Minibinder edits against an isoleucine patch superfamily protein from Bacillota

Target sequence: MAYYVAEGAVIKGNITIGEDSGIWYNATIRGDSNQIAIGSRTNVQDNAVVHVSSGYLVSIGNDVTIGHGAIVHGCTVGSNTLIGMGAIILNGAVIGDNCIIGAGALVTQNTHIADGSLAFGNPAKVIRSLTPEEIRETGNNAQRYVNAAKAQLREVNCE

Starting minibinder, 93 residues: GSFPFSEEAKKLLKKKFDDFKILKKLFEGEQPSEEEIKEMLEKMKKKAKSPQQLAQMMQMFLFAGGVDFKLFKKAFLSVDGFNEDQFYDLIFG

This is the structural model for those sequences.
Amino acid sequence: MAYYVAEGAVIKGNITIGEDSGIWYNATIRGDSNQIAIGSRTNVQDNAVVHVSSGYLVSIGNDVTIGHGAIVHGCTVGSNTLIGMGAIILNGAVIGDNCIIGAGALVTQNTHIADGSLAFGNPAKVIRSLTPEEIRETGNNAQRYVNAAKAQLREVNCE
Amino acid sequence: GSFPFSEEAKKLLKKKFDDFKILKKLFEGEQPSEEEIKEMLEKMKKKAKSPQQLAQMMQMFLFAGGVDFKLFKKAFLSVDGFNEDQFYDLIFG
Repeated sequence: MAYYVAEGAVIKGNITIGEDSGIWYNATIRGDSNQIAIGSRTNVQDNAVVHVSSGYLVSIGNDVTIGHGAIVHGCTVGSNTLIGMGAIILNGAVIGDNCIIGAGALVTQNTHIADGSLAFGNPAKVIRSLTPEEIRETGNNAQRYVNAAKAQLREVNCE
Repeated sequence: GSFPFSEEAKKLLKKKFDDFKILKKLFEGEQPSEEEIKEMLEKMKKKAKSPQQLAQMMQMFLFAGGVDFKLFKKAFLSVDGFNEDQFYDLIFG
């Protein structure tokens, strides 16, 4: 079971990461006061932070994109979901499958966002349901990162 | 496709964008032309003060505005200085 860890990334504590996932440049994943579970084919992009609080674990599904500089803190993120760059997800939030959380959005504590939702703003509000094409394009992006992570792993093995 | 706009979506779009004619088309279930989208993108490119702000504006117009994805991408690629890698980086990260 292999996943990619880029230069400058920090992974410390009680962490599980599924196959074909990528932890990109300067991302910080710290499971010191609770556990962090990250599924397969999920990308945690440059400078993103995944952290916990006591009583607030992190669960991130499969095929998830955690955008550059996002903060995912003590919350649940469903599969095939995009967390836009610079978004902040706070303790106890539950984001379903097949969602898009817009860049720079703030998902406040204990907020529940249903499967297939598009949410924007600070505080984040659900705007509408995603279309099948939007859900498919989100998954395509996760696959783009799977391909990039595999390419990085092949380079290491060839040297 | 078209979808009903919530009052929250309308408020967000009106607060972020001042192109009333294009917003009215969207709220009435009509897609902007490729050229109208290009003009919006050029305004965003000039107005944005950071890559994050540009991404937020583009995501909001595309997703909250319900613009057809393929049409939006085509218009994006027609803007001088924009390319496919930037498109995916700004929209998805």

The target was a Bacillota member of the carbonic anhydrase/acetyltransferase isoleucine patch superfamily. All structures and effects on binding were computed, and none was checked by experiment.

In the starting model, binder helix 4 lay across target loops and strands, meeting Met85, Ala103 and Phe120. Its Phe63 rested on a hydrophobic patch formed by target Ile100, Leu118 and Phe120. The binder's N-terminal loop and helix 1 met target Ile127 and Arg128, while helices 5 and 6 and the C-terminus faced the helical stretch of the target bearing Glu137, Asn141, Arg144 and Tyr145. Each variant was compared with the working design, the best one up to that point.

1. M60I rendered the binder stickier toward the target in the prediction. This helix 4 position lay against target Phe120 with either side chain. Binder Leu12 now reached that ring too, and binder Phe92 gained contact with target Thr138 and a backbone hydrogen bond to Asn141, although helix 4 gave up some packing elsewhere. The stiffer, branched isoleucine may have seated the helix better than flexible methionine. The edit was carried forward.

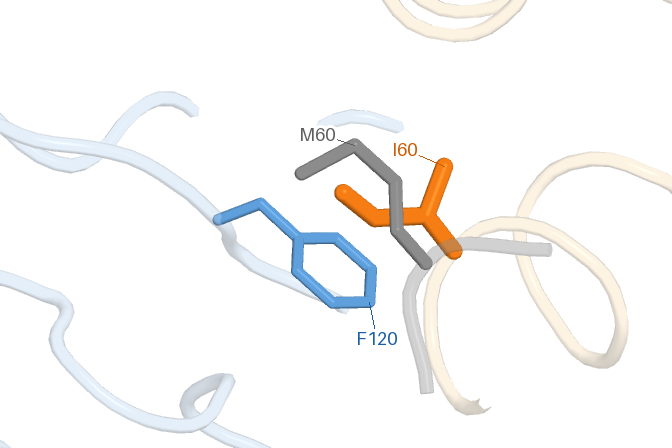
M60I beside target Phe120, with the old side chain in gray, the new one in orange and the target in blue. The close-ups each come from a single predicted structure, whose polar contacts are dashed; the text counts only contacts that most of the models share.

2. The P51F variant looked like neither a better nor a worse predicted binder than the working design. In helix 4, proline had only grazed target Met85, whereas phenylalanine packed against it. An aromatic ring is a natural partner for methionine, but the added contact brought no evident benefit, and the edit was not kept.

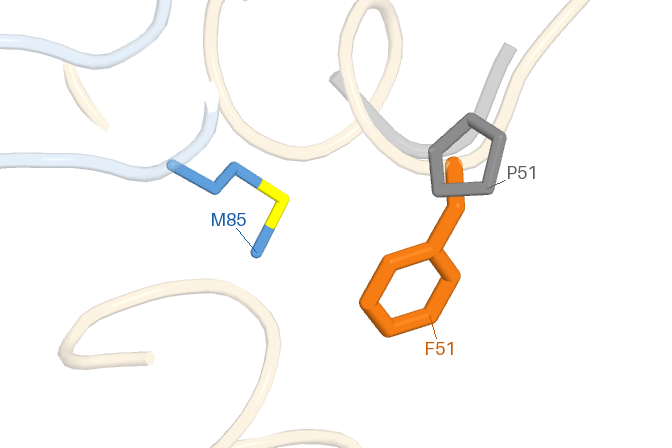
P51F beside target Met85.

3. Introduced into the binder, Y88F gave a predicted affinity that was conserved. Both rings leaned on target Arg144 from helix 6, which suggested that the tyrosine hydroxyl contributed little. Binder Tyr88 stayed.

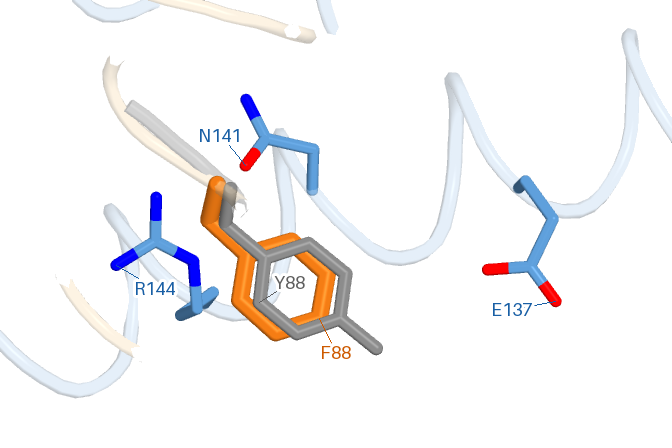
Y88F with target Glu137, Asn141 and Arg144.

4. With E8Q, Y88F, D89E and L90N made together, recognition of the target was expected to continue unaltered. In helix 1, binder Gln8 exchanged contact with target Lys125 for packing on Ile127 and a hydrogen bond to the Phe120 backbone. In helix 6, Phe88 still met target Arg144, Glu89 only brushed target Met85, and Asn90 had no lasting partner. Binder Ser6 and Gln56 lost their hydrogen bonds to the target backbone, so gains and losses may have cancelled. The set was dropped.

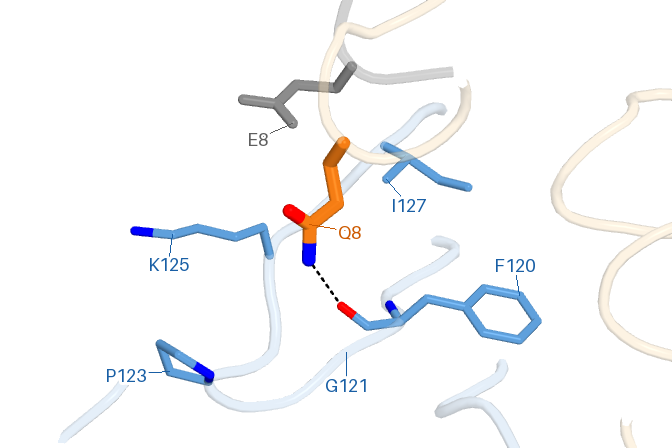
E8Q with target Phe120, Lys125 and Ile127.

5. F69I, computed against the working design, was flat for binding. From helix 5, isoleucine kept the contact with target Glu137 and added Glu133, while binder Asp68 came close to the like charge of target Glu133. An aromatic ring seemed unnecessary on this acidic surface. The working design was unchanged.

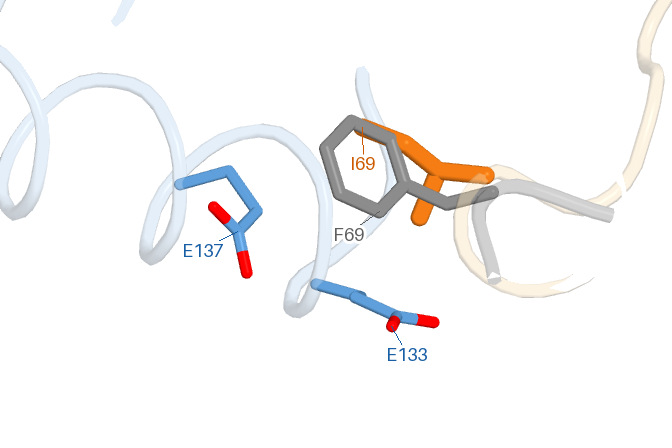
F69I with target Glu133 and Glu137.

6. With I22M, I60M, G65A and Y88F, the binder was predicted to rank far below the working design. Binder positions 22, in helix 2, and 65, in helix 4, had no persistent target contact before or after. Met60 still met target Phe120, and Phe88 still met target Arg144, so the contacts did not explain the fall. Undoing M60I plausibly contributed, as might changes in the binder's internal packing, whereas Y88F alone had been neutral. None was kept.

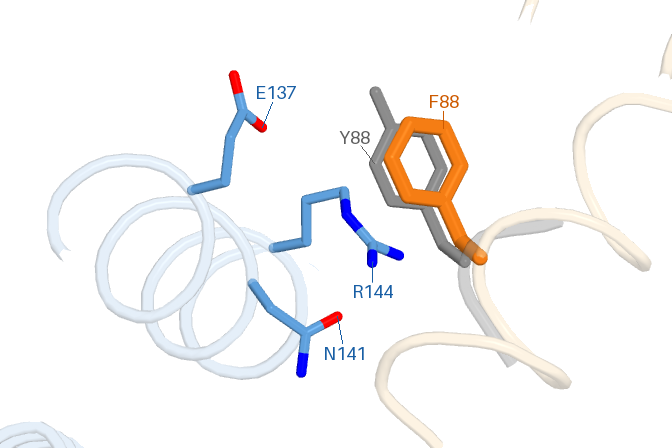
The Y88F edit of this variant, with target Glu137, Asn141 and Arg144.

7. Q59K rendered the modelled binder much less sticky toward the target. Binder Gln59, in helix 4, had hydrogen-bonded to the backbone of target Ala103 while lying against Phe120. Lysine touched both residues but lost the bond. Binder Gly93 also traded its bonds to target Gln45 and Tyr145 for one to the Met85 backbone. A neutral amide probably suited this spot because it could satisfy a backbone group without bringing a charge onto a largely nonpolar surface. Gln59 was retained.

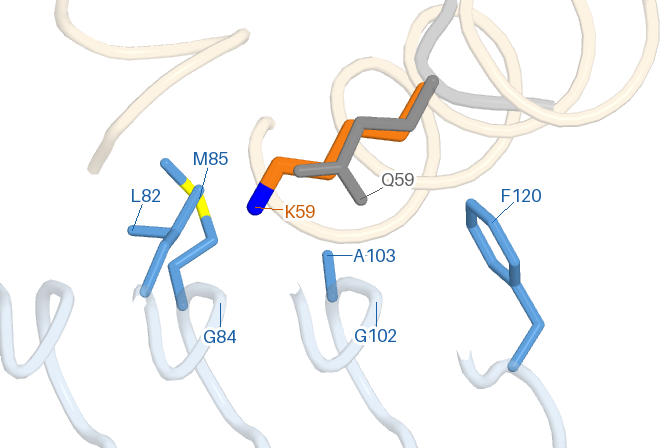
Q59K with target Met85, Gly102, Ala103 and Phe120.

8. The F92I variant looked like a far worse binder than the working design in the prediction. From helix 6, Phe92 had spanned target Leu82, Glu137, Thr138 and Asn141. Isoleucine lost Leu82 and the backbone hydrogen bond to Asn141, and neighbouring binder Gly93 lost its bond to target Tyr145. A new salt bridge from binder Asp85 to target Arg144 did not compensate. The smaller, branched side chain probably filled the space poorly and unsettled the C-terminus. The edit was discarded.

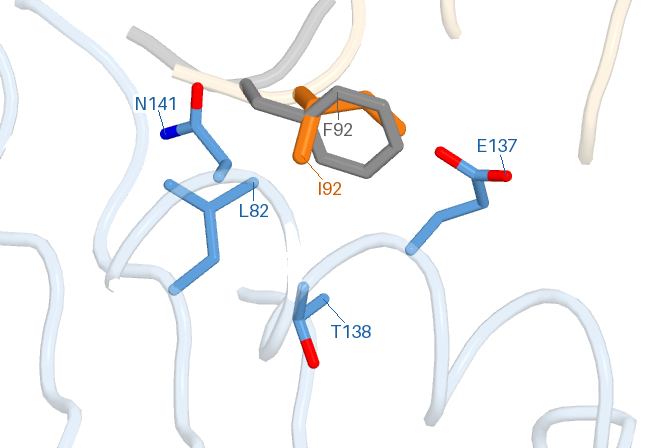
F92I with target Leu82, Glu137, Thr138 and Asn141.

9. Introduced into the binder, L12P gave a predicted affinity that was severely compromised. Leucine had rested on target Phe120 and Ile127, and proline held neither. Binder Phe3 also came off target Arg128, and binder Ser6 lost its hydrogen bond to the backbone of target Ile127. Proline lacks the amide hydrogen that a helix needs, so it may have distorted helix 1 as well as removing a hydrophobic contact. Leu12 stayed.

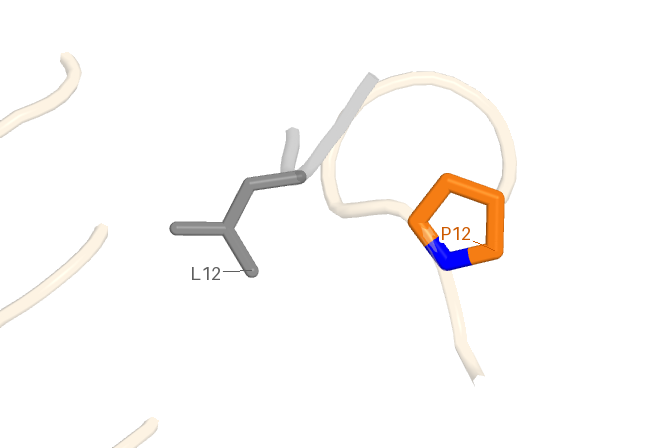
L12P, with the old binder laid onto the new pose and no target residue near enough to draw.

10. With A9G, F69M, Y88N and D89E made together, recognition of the target was expected to improve. Binder Gly9 skimmed target Ile127 as alanine had, and binder Met69 kept the contact with target Glu137. The new interactions were in helix 6, where Asn88 added a hydrogen bond to target Arg144, and Glu89, longer than aspartate, reached and hydrogen-bonded to target His68. These polar pairings were a plausible source of the gain, but no edit was isolated, and D89E had not made that bond in variant 4. All four edits entered the working design.

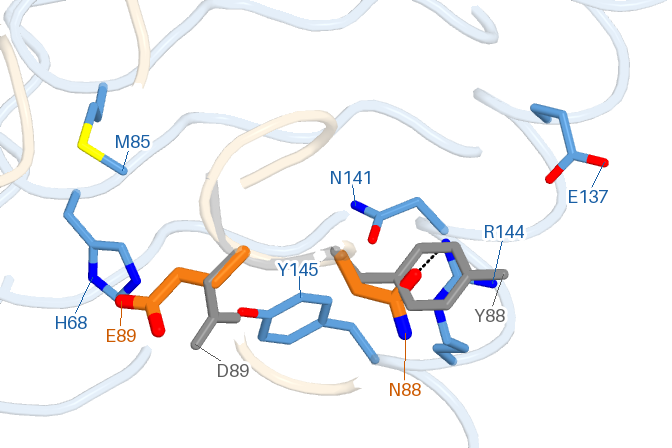
Y88N and D89E with target His68, Met85, Arg144 and Tyr145.

11. The combination of L12Q, F63L, E89K and F92Y, computed against the working design, was strongly negative for binding. The variant could not be placed reliably on the target, so its contacts were unknown. Chemically, the edits made the partner of target Phe120 at binder position 12 polar, shrank the side chain on the hydrophobic patch, reversed the charge facing target His68 and added a hydroxyl to the ring by target Asn141. Any of these could have mattered, and none was kept.

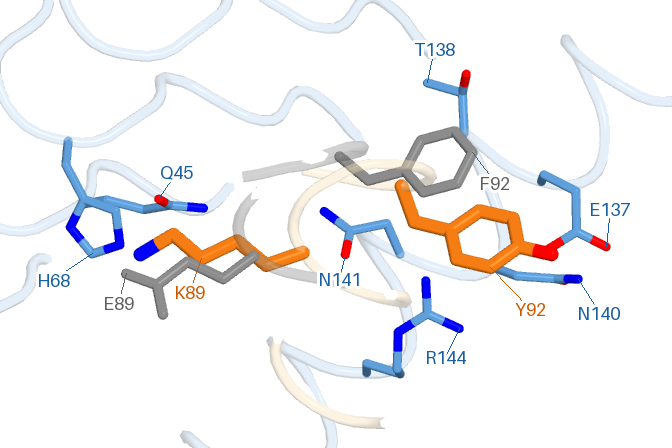
F92Y and E89K, with the variant laid onto the earlier design's pose, near target His68, Glu137, Thr138 and Asn141.

12. With S6G, G9D, Q59M and G93Q, the binder ranked far below the working design in predicted binding. Binder Gly6 lost the serine's hydrogen bond to the backbone of target Ile127, and binder Asp9 found no stable partner. Met59 lay against target Gly102, Ala103 and Phe120 but could not reproduce the glutamine's bond. At the binder's C-terminus, Gln93 kept the backbone bonds and added packing around target Leu82 and Met85, plus a hydrogen bond to the Met85 backbone. The lost bonds may have outweighed these additions, though the edits could not be separated. The set was dropped.

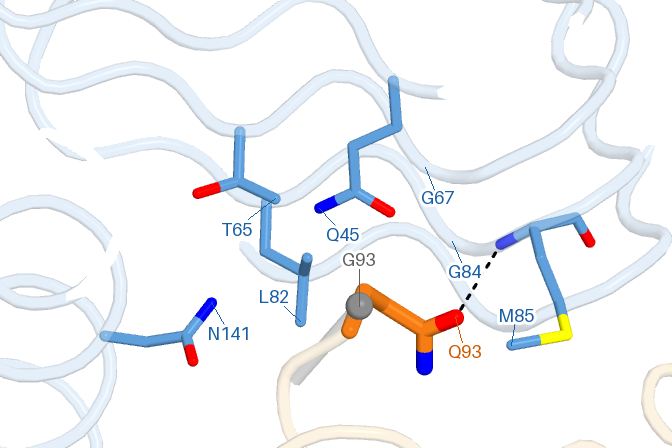
G93Q with target Gln45, Gly67, Leu82, Gly84 and Met85.

13. S33T rendered the binder no more or less sticky toward the target, as modelled. This loop position made no sustained target contact with either residue, consistent with a conservative edit outside the interface having little effect. Binder Ser33 stayed.

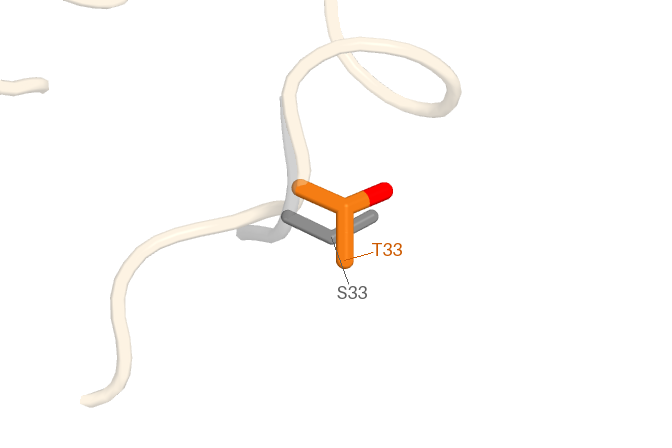
S33T, with no target residue near enough to draw.

14. The P51F variant, now built on the design from variant 10, looked like neither a better nor a worse predicted binder than the working design. As in variant 2, a glancing touch on target Met85 became fuller packing without a discernible gain. The edit was set aside.

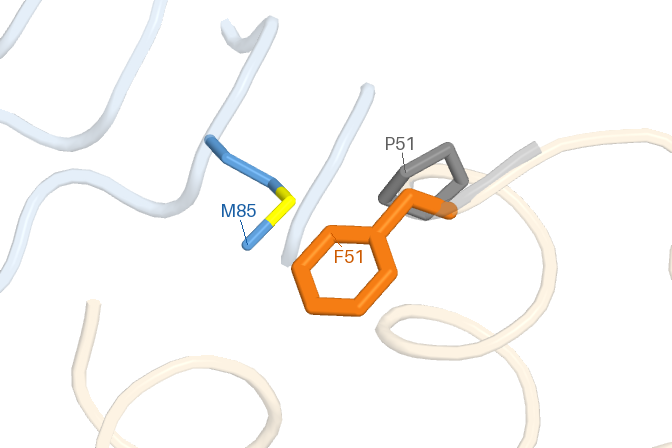
P51F next to target Met85.

15. Introduced together, P51F, A55S, L62M and G66Q gave a predicted affinity that was improved. In helix 4, Phe51 and Ser55 both lay against target Met85, while position 62 remained off the interface. In the following loop, Gln66 reached target Arg128, which glycine had not. Binder Phe3 gained target Ser129, binder Met69 gained target Glu134, and the backbone of binder Gly93 bonded to target Asn141. Since P51F alone was neutral, the gain presumably required at least one of the other edits. All four were carried forward.

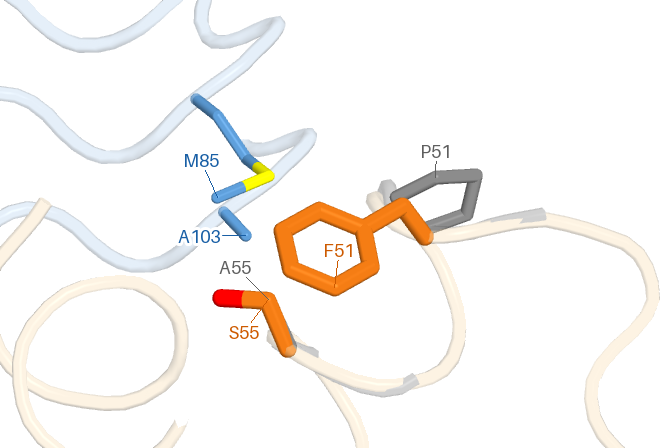
A55S and P51F with target Met85 and Ala103.

16. With G1A, Q52W, S55L and F63W made together, recognition of the target was expected to deteriorate sharply. Binder Ala1, like glycine, hardly reached target Thr131. In helix 4, Trp52 and Leu55 extended from target Met85 onto Ala103, while Trp63 kept the hydrophobic patch but lost target Glu134. Binder Leu12 left target Ile127, Phe51 left target Met85, and Glu89 lost its bond to target His68. The added bulk may have shifted the binder off these surrounding contacts, though no single edit could be blamed. The set was discarded.

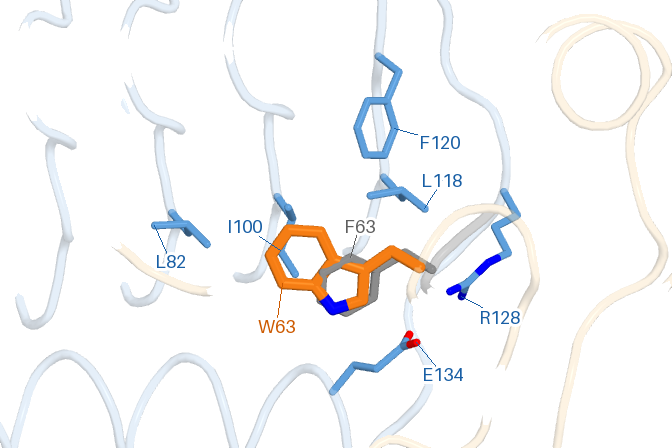
F63W with target Ile100, Leu118, Phe120, Arg128 and Glu134.

17. The combination of S6G, Q59M, I60M and E89S, computed against the working design, was strongly negative for binding. Binder Gly6, Met59 and Ser89 lost the hydrogen bonds to target Ile127, Ala103 and His68, respectively, while binder Met60 stayed on target Phe120. The binder's C-terminal residues also lost packing on target Thr138 and a bond to Asn141. As in variant 12, which shared S6G and Q59M, broader methionine packing apparently could not offset the combined losses. None was kept.

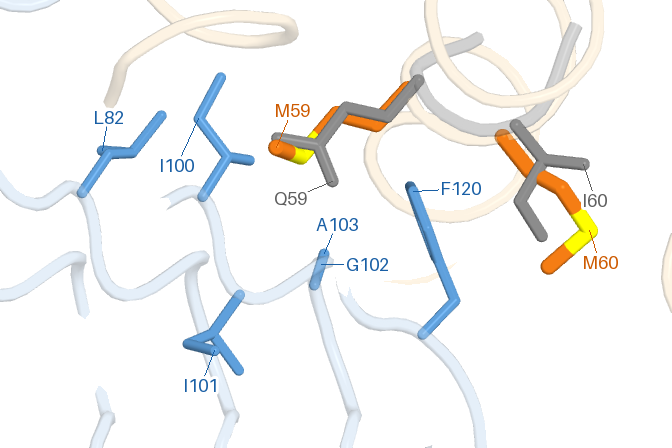
Q59M and I60M with target Gly102, Ala103 and Phe120.

The best design overall was variant 15, which carried A9G, P51F, A55S, M60I, L62M, G66Q, F69M, Y88N and D89E. It was predicted to bind far better than the starting design, and its interface was modelled with confidence.

Final sequence: GSFPFSEEGKKLLKKKFDDFKILKKLFEGEQPSEEEIKEMLEKMKKKAKSFQQLSQMMQIFMFAGQVDMKLFKKAFLSVDGFNEDQFNELIFG

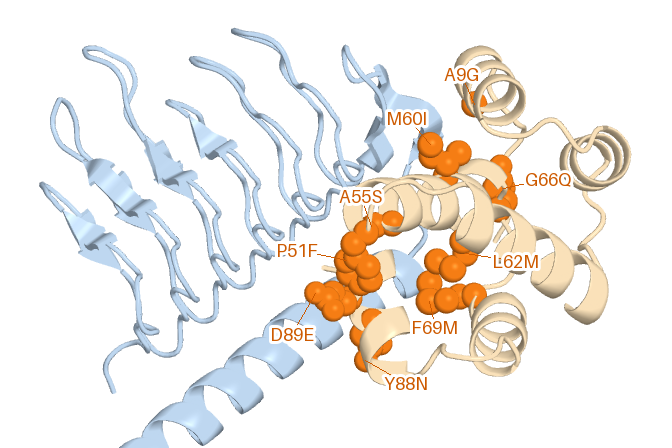
The whole final complex, with the target in pale blue, the binder in pale orange and the side chains that differ from the start as orange spheres.

For this target, the predictions favored a hydrophobic centre around target Phe120, held in place by hydrogen bonds. On the binder, that meant leucine at 12, isoleucine rather than methionine at 60, and glutamine at 59 to bond with the backbone of target Ala103. Binder Phe63 covered the adjoining patch and binder Ser6 bonded to the backbone of target Ile127; both seemed worth keeping, although they were only replaced alongside other edits.

At the binder's C-terminal end, the predictions favored phenylalanine at 92, against target Glu137, Thr138 and Asn141. Support from grouped edits extended to asparagine at 88 for target Arg144, glutamate at 89 for target His68 and glutamine at 66 for target Arg128. Binder positions 33, 51 and 69 tolerated the alternatives tried.

The predictions argued against proline at binder position 12, lysine at 59 and isoleucine at 92, and against combinations that crowded helix 4 with larger side chains or stripped several hydrogen bonds at once. Extra packing around target Met85 was not enough by itself to improve predicted binding.